The starting design was a 122-residue nanobody set against a TusA family sulfurtransferase from Chlorobium, with its CDR3 lying along a target strand.

Target: MKTLRRLFLANHDIAYTLDVQGISCPANAVRVKAAVGELKDGELLEVLVDEGEAVLRVARTLKDSGYRIVKVEPREQGLSVIVSKK

Starting nanobody: EVQLQASGGGFVQPGGSLRLSCAASGATSSNNYMGWFRQAPGKEREFVSAIYVGRGTRHYYADSVKGRFTISRDNSKNTVYLQMNSLRAEDTATYYCAWIEGLRGGLTRRYWGQGTQVTVSS

Numbering runs sequentially along each chain, not by an antibody scheme. Binder G106, T108 and R110 paired backbone to backbone with target D19, T17 and A15, while binder G105 and W112 hydrogen-bonded to target R31 and I14. The nanobody's L107 rested against target Y16, L18 and A35, and its R109 formed a salt bridge with target E43.

All structures and binding outcomes here are computed predictions, with no measured affinity behind them. Each step made substitutions in the parent, the best design up to that point.

In the first step, G105→S with R109→I was predicted to bind far worse. The variant had no reliable placement. Isoleucine could not replace R109's salt bridge to target E43, and serine may have strained the backbone that bonded to target R31.

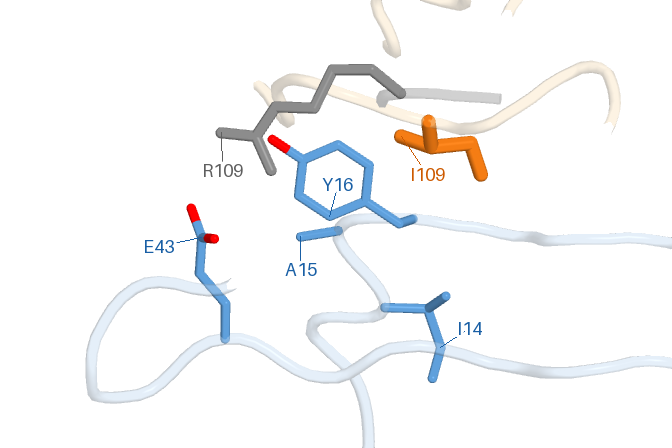
R109→I overlaid on the parent's pose near target A15, Y16 and E43, with the old side chain gray, the new one orange and target residues blue. Here and below, any dashes link polar atoms that lie close in one sampled model; the discussion ignores those that don't recur across predictions.

G102→P and G106→N were favored by the calculation and became the new parent. Proline met target L7, where glycine had made no lasting contact, and may also have stiffened CDR3. Asparagine kept the backbone pairing with target D19 and added a hydrogen bond to that residue's backbone. Binder L107 lost touch with target A35.

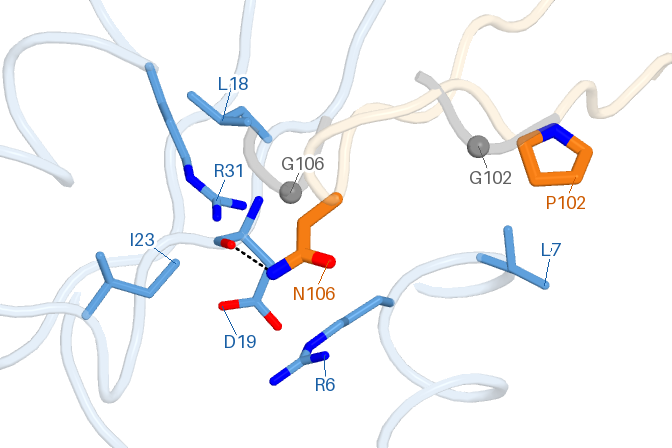
G102→P and G106→N with target L7, D19 and R31.

A50→I with I100→Y was predicted to be harmful. Both original residues touched target F8. I50 still did, but Y100 shifted to target L7, and binder R110 lost its hydrogen bond to target T17. The larger side chains may have crowded the space around F8.

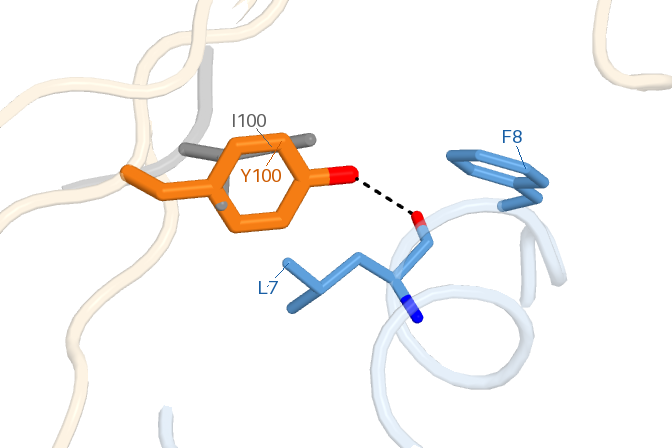
I100→Y beside target L7 and F8.

Y33→L and N106→V were predicted to bind much worse, leaving no dependable pose. Binder Y33, in CDR1, had lain against target L7 and F8, which a shorter leucine may cover poorly. Valine also lacked asparagine's amide beside target D19, though its share of the loss is unknown.

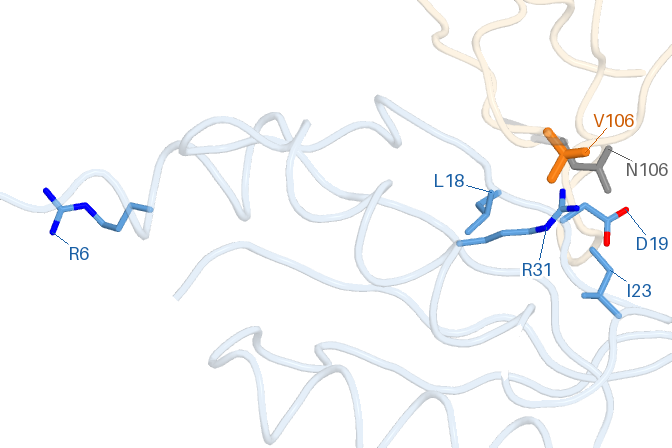
N106→V near target L18, D19 and R31.

The calculation strongly disfavored L107→N with R109→L. No convincing complex emerged. Both original side chains had leaned on target Y16, and L107 on target L18 too. A polar asparagine probably suited that hydrophobic patch badly.

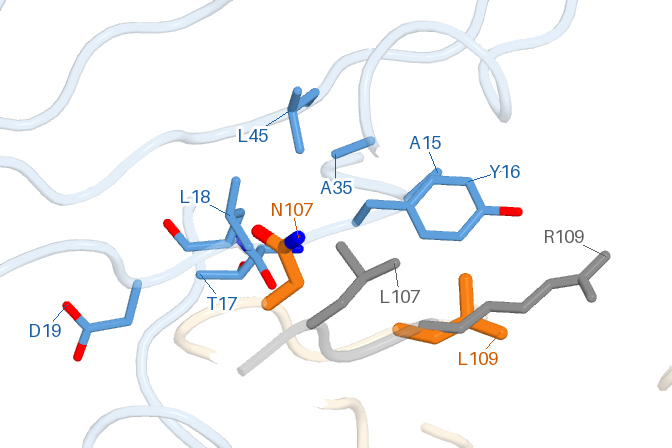
L107→N and R109→L superimposed on the parent's pose, with target Y16 and L18.

Next, I100→L with T108→L was predicted to bind worse. L100 still touched target F8, while L108 kept its contact with target L7 and its pairing with T17, and reached F8 as well. Framework contacts shifted, including loss of the salt bridge from binder E44 to target R75, but they offer no clear explanation.

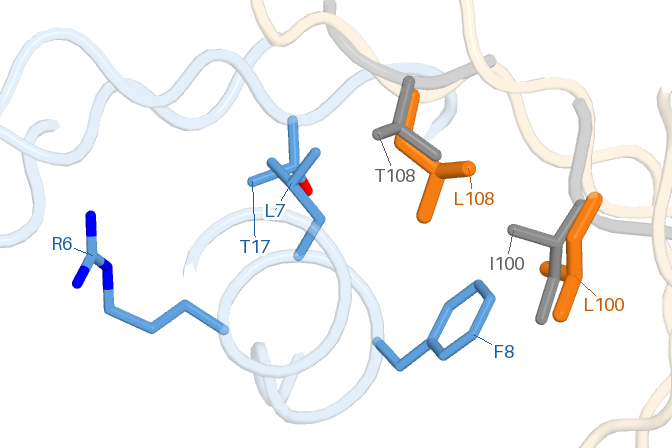
I100→L and T108→L among target L7, F8 and T17.

L107→P with R109→L was predicted to be very harmful. The nanobody found no settled position. Proline restricts the backbone and lacks an amide hydrogen, so it may have distorted the paired stretch of CDR3, besides removing leucine's contact with target Y16 and L18.

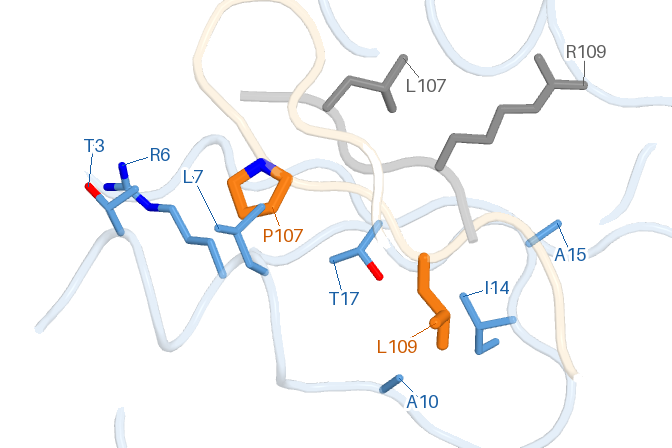
L107→P and R109→L laid onto the parent's pose, near target A15 and T17.

A50→W and G105→W were disfavored by the calculation. In CDR2, W50 gave up alanine's contact with target F8 and only grazed M1 and L4, perhaps because it was too large. W105 lay against target R31 without glycine's backbone hydrogen bond.

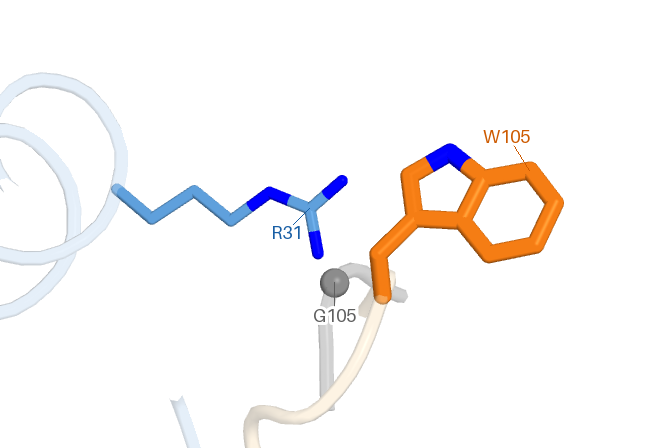
G105→W beside target R31.

Binding was predicted to be far worse with Y33→M and L107→W. No trustworthy pose was found. Methionine removed the aromatic ring beside target L7 and F8, and tryptophan may have been too bulky for leucine's place against target Y16 and L18.

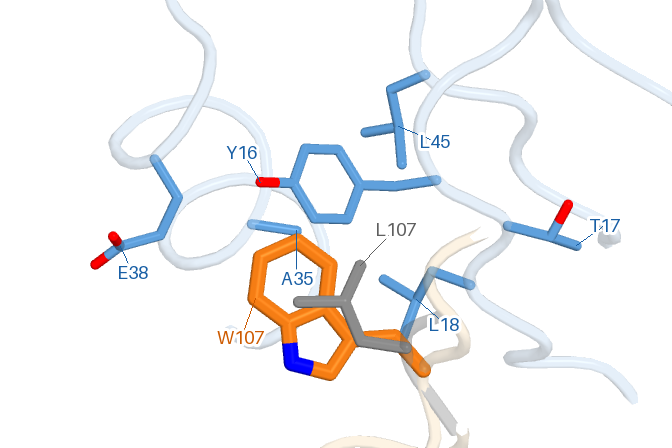
L107→W with target Y16, L18, A35 and E38.

P102→F with L107→I was predicted to be harmful. Isoleucine preserved the contacts with target Y16 and L18, but phenylalanine lost proline's hold on target L7, and binder G105 no longer bonded to target R31. A change in the loop's shape could account for both losses.

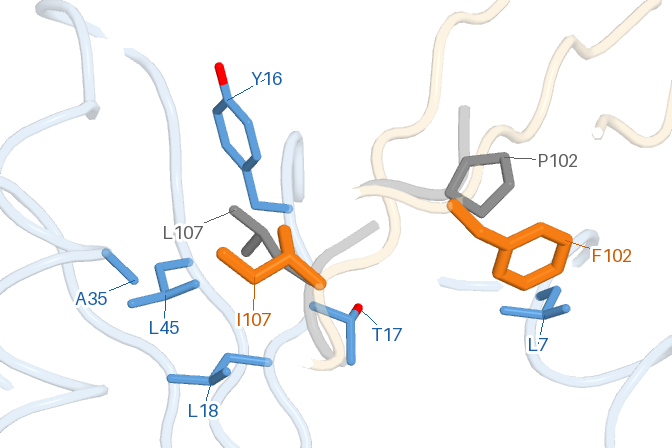
P102→F and L107→I near target L7, Y16 and L18.

G105→A and L107→P were heavily disfavored by the calculation. Again a variant with P107 could not be placed with any certainty. Both substitutions restricted the backbone where CDR3 had met target R31, Y16 and L18, and their effects could not be separated.

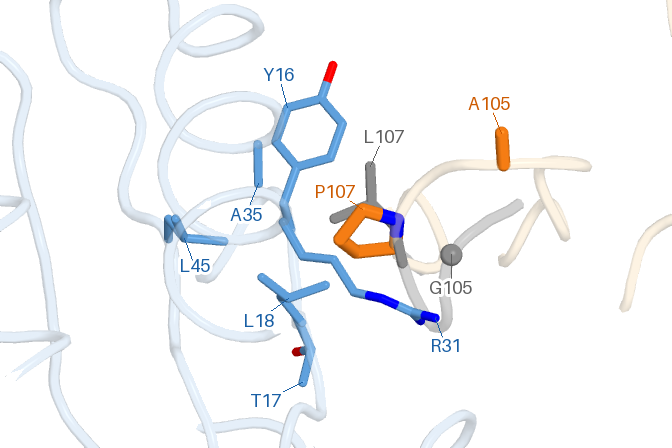
G105→A and L107→P overlaid on the parent's pose, with target Y16, L18 and R31.

Y52→S with R110→F was predicted to bind better, and both were carried forward. CDR2 position 52 made no consistent target contact before or after. R110 had hydrogen-bonded to target T17 and the backbone of R6, L7 and L9. Phenylalanine gave these bonds up, kept the pairing with target A15 and nestled against A10, I14 and T17. Burying a ring in that largely nonpolar groove plausibly helped, though it was not tested alone. Binder R45 also gained a backbone bond with target N11.

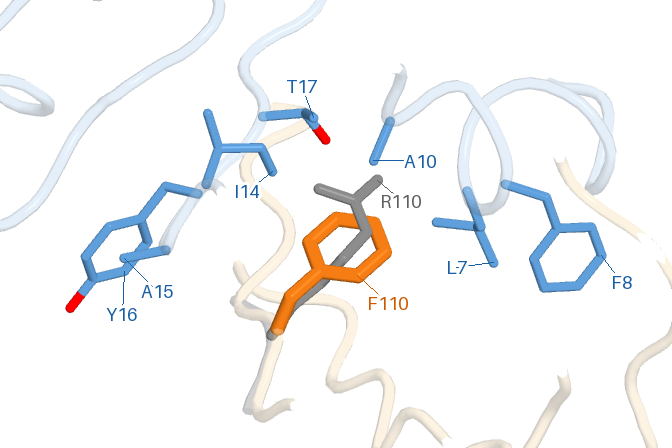
R110→F among target A10, I14, A15 and T17.

E101→R and N106→L were predicted to be helpful and joined the parent. Neither residue at 101 held a contact with the target. L106 kept the backbone pairing with target D19 but lost asparagine's additional interactions there, so the contacts do not explain the gain.

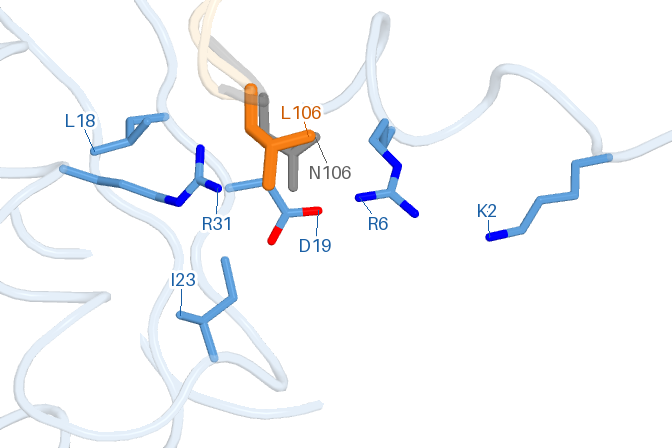
N106→L near target L18, D19 and R31.

I100→N with F110→L was predicted to bind far worse. N100 still touched target F8, but put a polar amide against its ring. L110 kept the pairing with target A15 yet lost the contacts with A10, I14 and T17, suggesting that hydrophobicity alone did not fill the groove. Binder Y33 and E44 also let go of target L7 and N11, respectively.

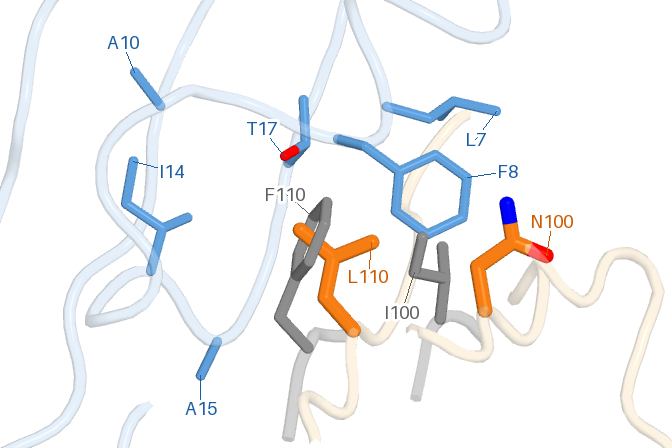
I100→N and F110→L with target F8, A10, I14 and T17.

The calculation sharply disfavored L103→I with R109→N. The model gave no firm binding arrangement. Both original residues had touched target Y16, and in this parent R109 also hydrogen-bonded to it and formed the salt bridge with target E43. A short, neutral asparagine was unlikely to do the same.

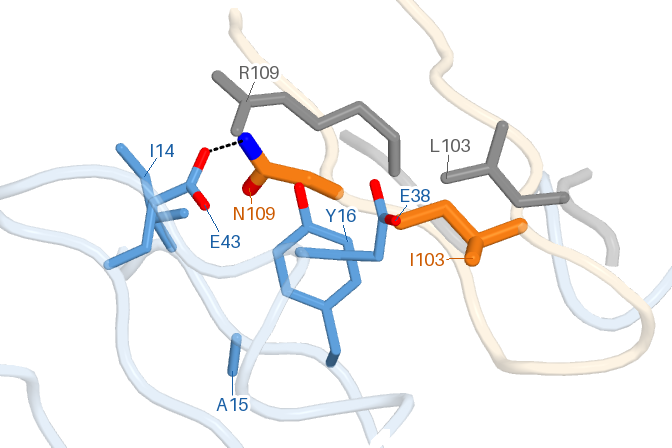
L103→I and R109→N superimposed on the parent's pose, near target Y16 and E43.

R109→Q with F110→N was predicted to be very harmful. Glutamine kept the hydrogen bond to target Y16 but lost the salt bridge to E43. N110 stayed paired with target A15 and hydrogen-bonded to T17, but no longer covered A10 or I14. The polar bonds apparently did not make up for the missing charge and ring.

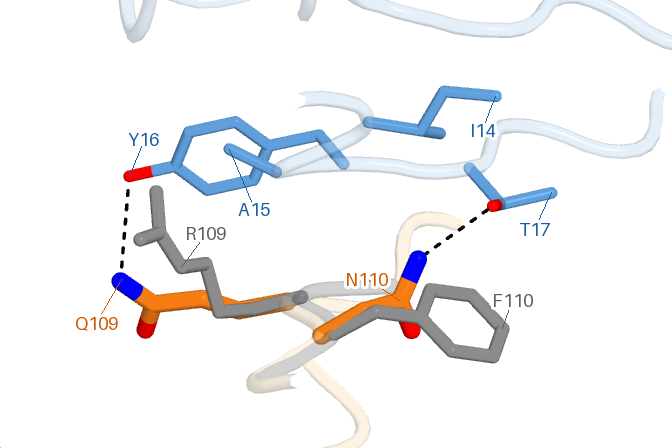
R109→Q and F110→N with target I14, A15, Y16 and T17, the parent laid onto the variant's pose.

L106→E with L107→W was predicted to bind much worse. No credible pose remained. Glutamate put a negative charge near target D19, and tryptophan may again have overfilled the site at target Y16, L18 and A35.

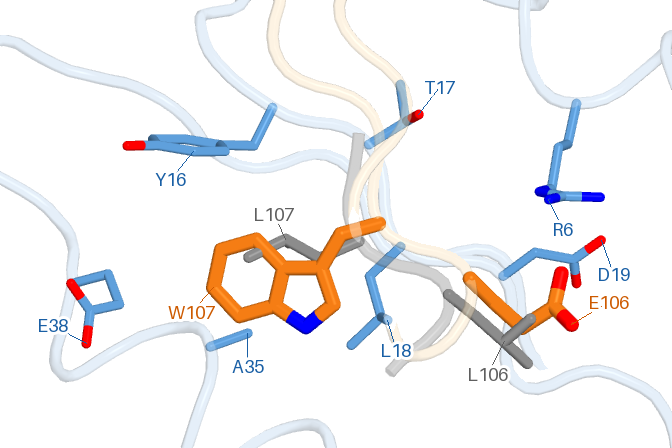
L106→E and L107→W near target Y16, L18, D19 and A35.

The best design overall differed from the start by Y52→S, E101→R, G102→P, G106→L and R110→F. It was predicted to bind far better than the start, with a confidently modelled interface.

Final nanobody: EVQLQASGGGFVQPGGSLRLSCAASGATSSNNYMGWFRQAPGKEREFVSAISVGRGTRHYYADSVKGRFTISRDNSKNTVYLQMNSLRAEDTATYYCAWIRPLRGLLTRFYWGQGTQVTVSS

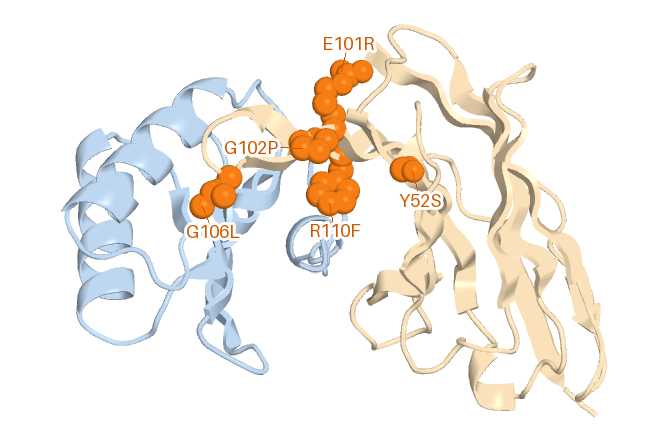
The final complex, target pale blue and binder pale orange, with side chains that differ from the start as orange spheres.

For this target, the predictions favor a CDR3 whose positions 106, 108 and 110 pair with the backbone of target D19, T17 and A15. Along that stretch they favor leucine at 107 against target Y16, L18 and A35, arginine at 109 reaching Y16 and E43, and phenylalanine at 110 over A10, I14 and T17. Binder G105 supplies a backbone bond to target R31 and L103 adds cover on Y16, while position 106 accepted asparagine or leucine.

They also favor a nonpolar cradle for target L7 and F8, formed by binder Y33, F37, F47, Y60, I100, P102 and a small A50. Framework E44 and R45 add polar contacts at target N11, and R45 a salt bridge to D13.

The calculation disfavored variants with larger residues at 50, replacements for Y33, I100 or G105, proline, tryptophan or asparagine at 107, no positive charge at 109, leucine or asparagine at 110, or glutamate at 106. Every step combined two substitutions, so these preferences for single positions remain inferences.